The target was a DUF192 domain-containing protein from Verrucomicrobiota.

Target sequence: MKRLSVLLLACVCTLLTACPKPPASPGASASADPTESGQPQPKLPTIKLWLGAHEMVTEIARTPIEHQVGMMWRTNMAEMEGMIFIFDEPGRRSFWMRNTLVPLDIAYIGPDGTLLEVHAAQPRNETPLPSESDRVQFVLETRQGWFQRNNVKPGMLIRTEKGSLPETFFRRR

Starting minibinder: DDDDEEEEEDEEQKSILFRFLEFNIKKIDPKDGAEALKEAKEIAETGSLAELEKLYEKLVSEGKILVGN

This is the structural model for those sequences.
Amino acid sequence: MKRLSVLLLACVCTLLTACPKPPASPGASASADPTESGQPQPKLPTIKLWLGAHEMVTEIARTPIEHQVGMMWRTNMAEMEGMIFIFDEPGRRSFWMRNTLVPLDIAYIGPDGTLLEVHAAQPRNETPLPSESDRVQFVLETRQGWFQRNNVKPGMLIRTEKGSLPETFFRRR
Amino acid sequence: DDDDEEEEEDEEQKSILFRFLEFNIKKIDPKDGAEALKEAKEIAETGSLAELEKLYEKLVSEGKILVGN
Repeated sequence: MKRLSVLLLACVCTLLTACPKPPASPGASASADPTESGQPQPKLPTIKLWLGAHEMVTEIARTPIEHQVGMMWRTNMAEMEGMIFIFDEPGRRSFWMRNTLVPLDIAYIGPDGTLLEVHAAQPRNETPLPSESDRVQFVLETRQGWFQRNNVKPGMLIRTEKGSLPETFFRRR
Repeated sequence: DDDDEEEEEDEEQKSILFRFLEFNIKKIDPKDGAEALKEAKEIAETGSLAELEKLYEKLVSEGKILVGN
């Protein structure tokens, strides 16, 4: 007798799946949102960062799509690997861990390369991690706990093998 | 031919970025989201990839778009 209630539920599910496909427009094709593809982005170009006494091989995320995919769908990250996010202007940033499988530290960095804040970020947690500063211009992601393990703290200057962060990413003459 | 491929890649990247912005702007306060969405649509139709990227940066700095990881 209780199986009749299940049949009613199945009819509702069938109605949802049987909805007509909306007509395709040029921008409405089945092109996937790259953040929802289930696949990580290809490896980005790297640069060596210098943080305290340590060197990190760091992918450079520069475009909005590179920013938005970030580390999404990646299943590993080596201890001395990172991803640095480059923004054109200082500002407040709010990062999240949607579709992100590796536990991360998220470091907010000022325009001169000074480390401002480090936030521990848990996999798949979609709660925003806003910066306290409104002068964040670079964001560095590492394996979670990296900053504590390597004694790299707010106030320290982050540089690259090519110089300061602004010299490396914004020097155009 | 090389110019055609570059223009197609930019248009593809612009389309991807616009759909991303459209989806994520809808989660913003409807008042602020409606203006941002209108601006994004105008740039997607008549502007360049670079102009749409500037809008992205603005919305991120205003805290209206979350950055992925």

Every structure here was predicted, and every judgment of binding was computed from those models rather than measured.

The first variant carried L66I, in the binder's C-terminal loop, where leucine lay against target S94, W96 and P128 and made a backbone hydrogen bond to target Q68. The substitution was predicted to strengthen binding, and this design became the incumbent. Isoleucine kept those contacts and added target F95, although binder N69 left target L104. Branching closer to the backbone may have suited this aromatic surface.

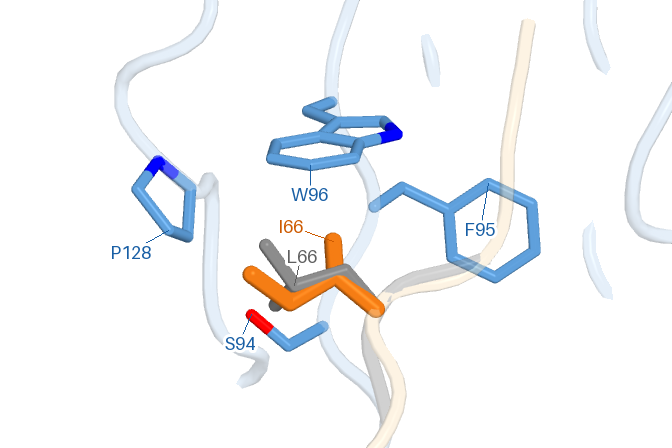
L66I beside target S94, F95, W96 and P128, with the old side chain gray, the new one orange and target residues blue. Throughout, dashed lines are the polar contacts of just the one model drawn; the text goes by what most predictions agree on, which may be fewer bonds.

Next came E53W/I66V/G68W. E53, in helix 3, rested on target P64, I66 covered the patch around target W96, and loop residue G68 grazed target H67, Q68 and their neighbors. The calculation strongly disfavored the combination. It could not be placed reliably on the target, so its contacts were unknown. Tryptophan may have been too large for the space glycine occupied, but its effect was not isolated.

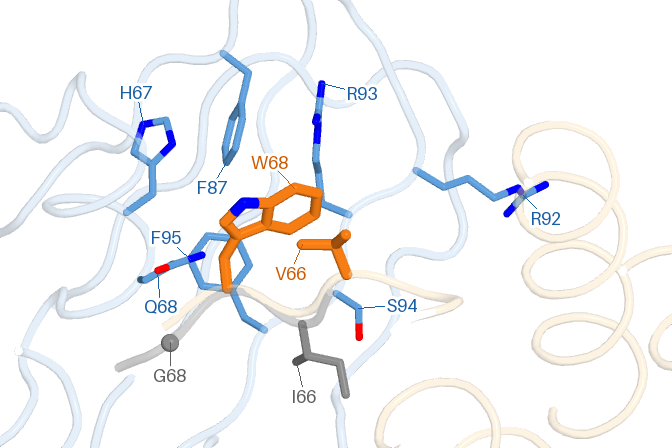
G68W and I66V with target H67, Q68, F87 and F95.

D4E/E8A/N69A changed two helix 1 residues that had no lasting target contact, along with the terminal asparagine, which hydrogen-bonded to target E141 and, through its backbone, to target T100. This variant was expected to be a much stronger binder, and all three substitutions were carried forward. A69 formed main-chain hydrogen bonds with target M71 and W96 and leaned on target M97, while binder E57 gained a bond to the backbone of target E89. A smaller terminal side chain probably let the backbone seat better, though the helix substitutions may have contributed.

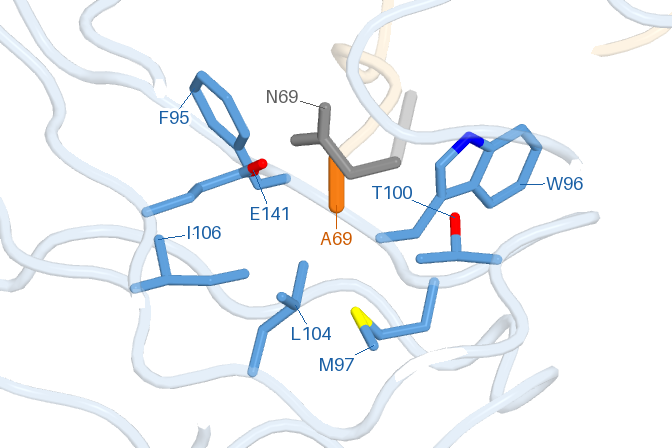
N69A among target W96, M97, T100 and E141.

L17D/Y56Q/A69L altered that terminal alanine and two helical residues. L17, in helix 1, touched target P64; Y56, in helix 3, also met P64 and hydrogen-bonded to target H67 and Q68. Predicted binding weakened sharply, and the incumbent stayed. No dependable bound arrangement emerged. A charge at a nonpolar contact, loss of the tyrosine ring and crowding at the terminus were all plausible causes.

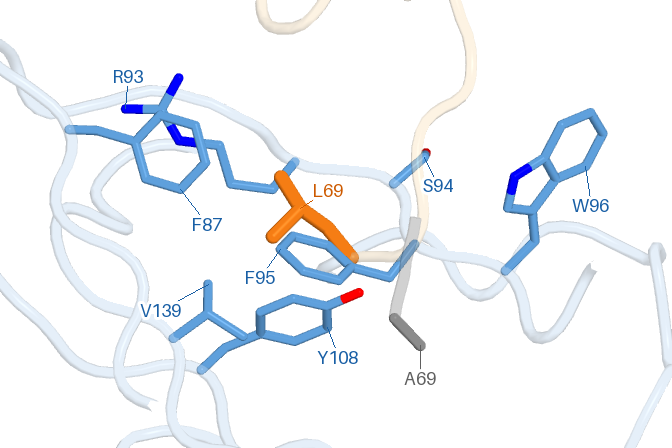
A69L, with the variant laid onto the earlier design's pose, near target F87, F95, W96 and Y108.

In L17D/F23Y/Y56F, the same two residues over target P64 were replaced together with F23, a helix 1 residue that brushed target D33. The set was predicted to be highly deleterious. The binder shifted, bringing D17 against target I65, which binder I16 no longer reached, while Y23 stayed peripheral. F56 still met target P64 and Q68 but lacked the hydroxyl for hydrogen bonding. That loss, or a carboxylate beside a hydrophobic side chain, could have accounted for the result.

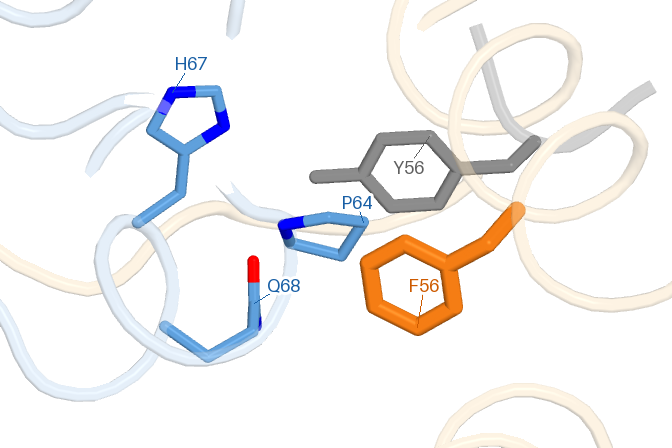
Y56F beside target P64, H67 and Q68.

F20Y/E57F/V67I spanned the interface. F20 in helix 1 contacted target I65 and Q68. E57 in helix 3 lay against target F87 and the similarly charged D88, bonding to the backbone of target D88 and E89. Loop residue V67 paired its backbone with target S94 and W96 and nestled among target H67, F85 and F95. The variant was expected to be a weaker binder and was dropped. Y20 added a hydrogen bond to target Q68, F57 reached target P64 and H67, and I67 added target F87. Binder Y56 lost target H67, and binder S61 lost its bond to target R93. These mixed changes did not identify a cause.

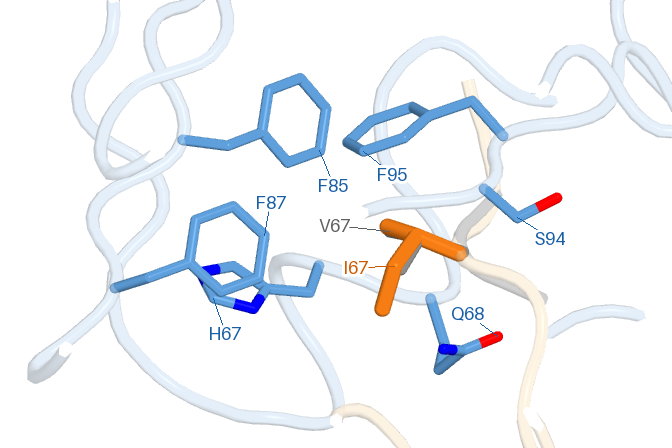
V67I among target H67, F85, F87 and F95.

E9M/E57Q/G68L combined a helix 1 position away from the target, the glutamate beside target D88, and the glycine that skimmed target H67, Q68 and W96. It was heavily disfavored by the calculation. Q57 removed the charge repulsion and kept a bond to the D88 backbone. L68 pressed against target Q68, M72 and W96, and binder I66 lost its backbone bond to Q68. As with tryptophan, bulk at position 68 may have disturbed the loop's fit.

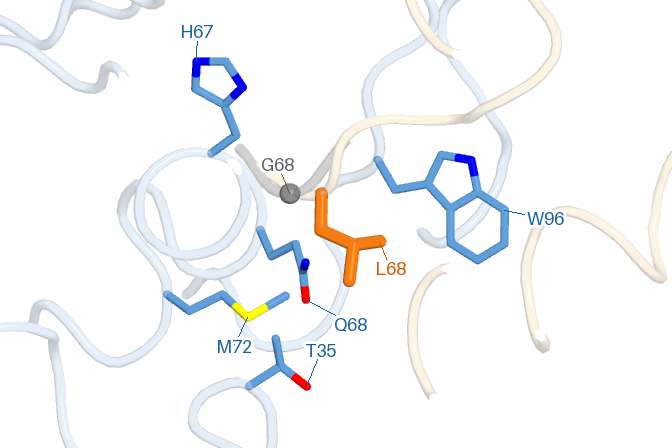
G68L beside target Q68, M72 and W96.

I16L/Y56F/S61F replaced a helix 1 contact with target I65, the tyrosine bonded to target H67 and Q68, and a helix 3 serine bonded to target R93. The predicted result was a much weaker binder. In a shifted pose, binder L16 met the target's own L16, F61 met target R92, and F56 had no persistent partner. Binder L17 and F20 left target P64 and Q68, respectively. Removing both hydroxyls may have cost the bonds that oriented helix 3.

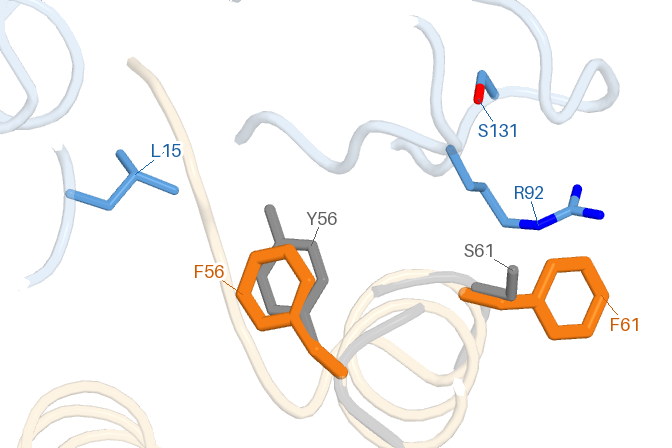
Y56F and S61F, with the old binder laid onto the new pose, near target L15, R92 and S131.

F20I/E57Y/I66P changed the ring on target I65 and Q68, the glutamate by target D88, and the isoleucine over target S94, F95, W96 and P128. Together they were predicted to be roughly neutral, so the incumbent remained. I20 extended to target P34 and T35. Y57 met target P64, H67 and F87 and bonded to the backbone of target R62, while binder Y56 lost H67. P66 kept the backbone bond to target Q68 but gave up S94 and F95. Gains and losses may have cancelled.

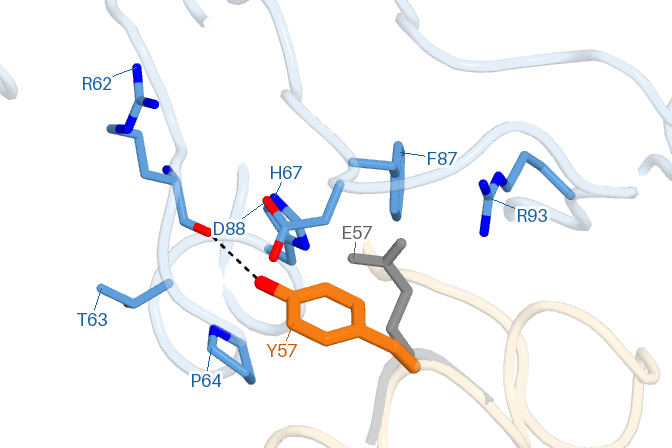
E57Y with target R62, P64, H67, F87 and D88.

With L17A/F23L/Y56Q, substitutions fell on the leucine at target P64, the phenylalanine near target D33, and the tyrosine across target P64, H67 and Q68. They were predicted to weaken binding greatly. The modelled complex was too uncertain to give contacts. Stripping nonpolar surface from positions 17 and 56 probably removed much of the support around P64, although neither was tested alone.

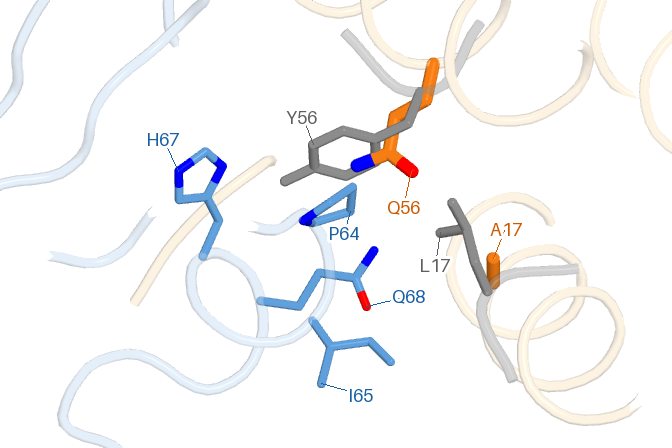
Y56Q and L17A with target P64, I65, H67 and Q68.

N24F/E57W/V67T involved a helix 1 asparagine that only glanced off target D33, the glutamate beside target D88, and the valine among target H67, F85 and F95. The calculation favored this variant, which became the incumbent. F24 lay against target Q68 and W96, and neighboring F23 also reached W96. W57 covered target P64, H67 and F87, while T67 preserved valine's contacts. The like-charge pairings of binder E57 with target D88 and binder K27 with target R98 disappeared. Added aromatic packing and reduced repulsion probably outweighed binder Y56 losing H67, but no single substitution could be credited.

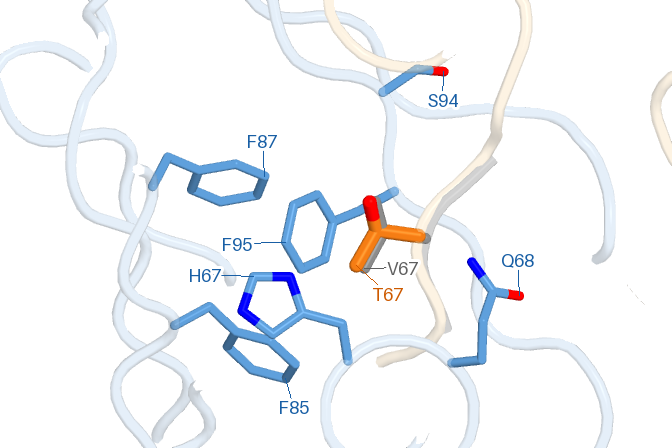
V67T among target H67, F85, S94 and F95.

D3E/F20I/E53Q followed. D3 in helix 1 had no regular partner, F20 now spread over target P34, T35, I65 and Q68, and E53 touched target P64. Predicted binding was essentially unchanged, and the substitutions were not kept. I20 retained only Q68, while Q53 stayed on P64. This suggested that neither the full ring at position 20 nor the charge at 53 was essential.

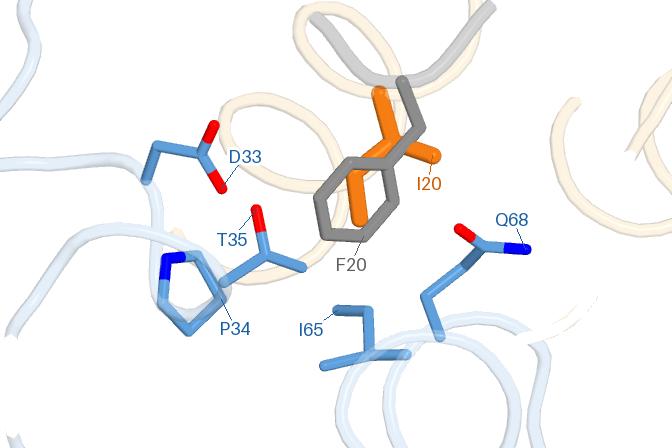
F20I near target P34, T35, I65 and Q68.

Q13N/D29P/E53Q shortened a helix 1 residue lying on target I65, put proline at a loop position outside the interface, and again changed the glutamate on target P64. The combination was predicted to be strongly deleterious. None of the new residues held a stable contact, and binder I16 and F23 lost target I65 and W96, respectively. Because E53Q had just been tolerated in another combination, the shorter reach of N13 or the backbone restriction of P29 seemed the likelier cause.

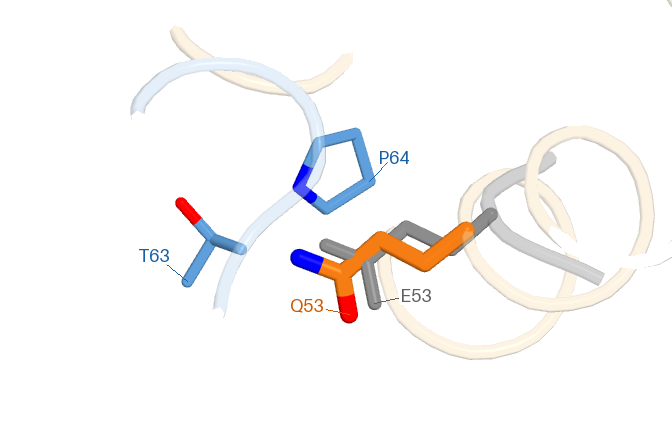
E53Q beside target T63 and P64.

In R19N/F23L/A69M, the helix 1 arginine had scarcely reached target D33, F23 had rested on target W96, and A69 had paired its backbone with target M71 and W96. This design was expected to be a far weaker binder. N19 made no lasting contact, and L23 met D33 instead of W96. M69 touched target G70, M72, T100 and E141, but its main-chain bonds vanished, as did the one between binder G68 and target H67. The long side chain may have pried the terminus loose, with the lost aromatic contact adding to the cost.

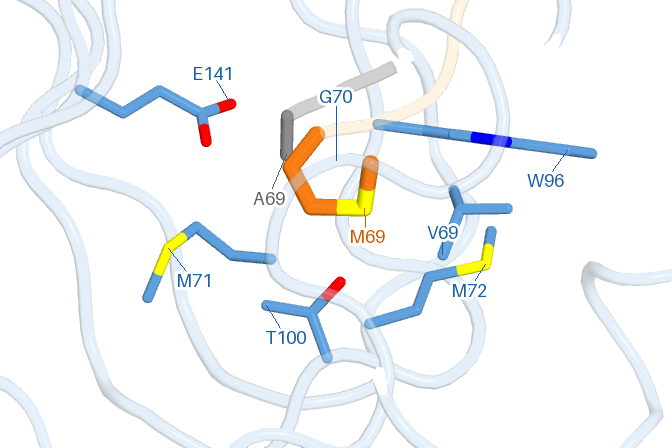
A69M among target G70, M71, M72, T100 and E141.

A69G alone removed the methyl group from the residue lying against target M97 and T100. The calculation showed no real preference, and alanine was retained. Glycine lost that packing but kept the main-chain bonds with target M71 and W96, implying that backbone pairing mattered more here than side-chain contact.

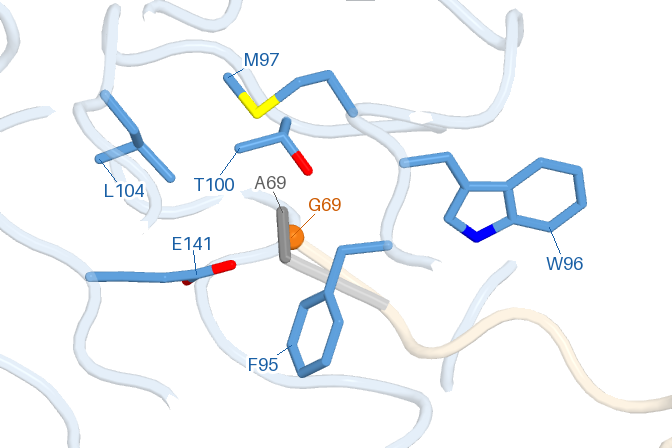
A69G with target W96, M97 and T100.

F20M/I66P/T67V replaced the ring spanning target P34, T35, I65 and Q68, the isoleucine on target F95, W96 and P128, and the threonine among target H67, F85 and F95. It was predicted to weaken binding substantially and was set aside. M20 lost T35, P66 lost F95, and binder F23 left W96, while V67 added target F87. Proline and valine had each been tolerated in other backgrounds, and these modest contact changes did not fully explain so large an effect.

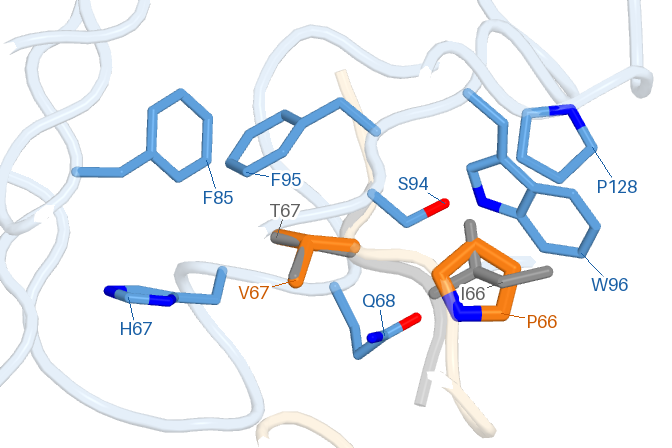
T67V and I66P with target H67, F85, F95, W96 and P128.

The best design overall carried D4E/E8A/N24F/E57W/L66I/V67T/N69A. Its interface was modelled with confidence, and it was expected to be a much stronger binder than the starting design.

Final sequence: DDDEEEEAEDEEQKSILFRFLEFFIKKIDPKDGAEALKEAKEIAETGSLAELEKLYWKLVSEGKIITGA

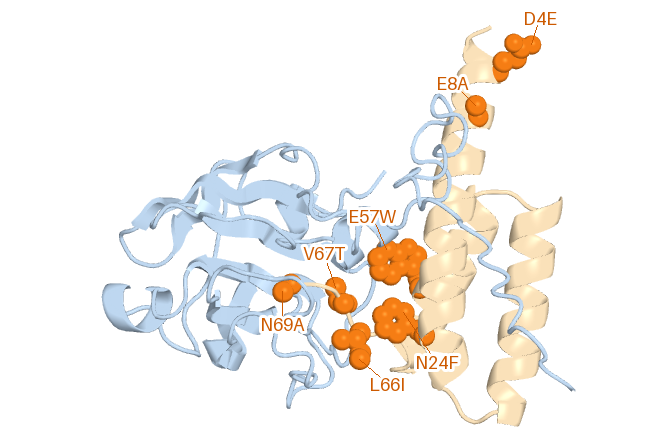
The whole final complex, with the target pale blue, the binder pale orange and side chains that differ from the start as orange spheres.

The predictions favored a binder whose C-terminal loop paired its backbone with target H67, M71, S94 and W96. Isoleucine was preferred to leucine at binder position 66, the only gain traced to a single substitution. Compact, branched threonine or valine suited 67, glycine suited 68, and alanine or glycine suited 69.

On the binder's helices, the favored design surrounded target P64, I65 and Q68 with Q13, I16, L17, F20 and Y56, the tyrosine supplying both a ring and a hydrogen bond. Position 20 also tolerated isoleucine. Phenylalanines at 23 and 24 covered target W96, and tryptophan at 57 bridged target P64, H67 and F87 without placing an acid beside target D88, although an aromatic residue there did not guarantee a predicted gain.

The calculation consistently disfavored variants that put bulky side chains at binder positions 68 or 69, replaced Y56, or made L17 small or acidic. Those substitutions always came with others, so their individual costs remained uncertain, but they were the clearest changes to avoid.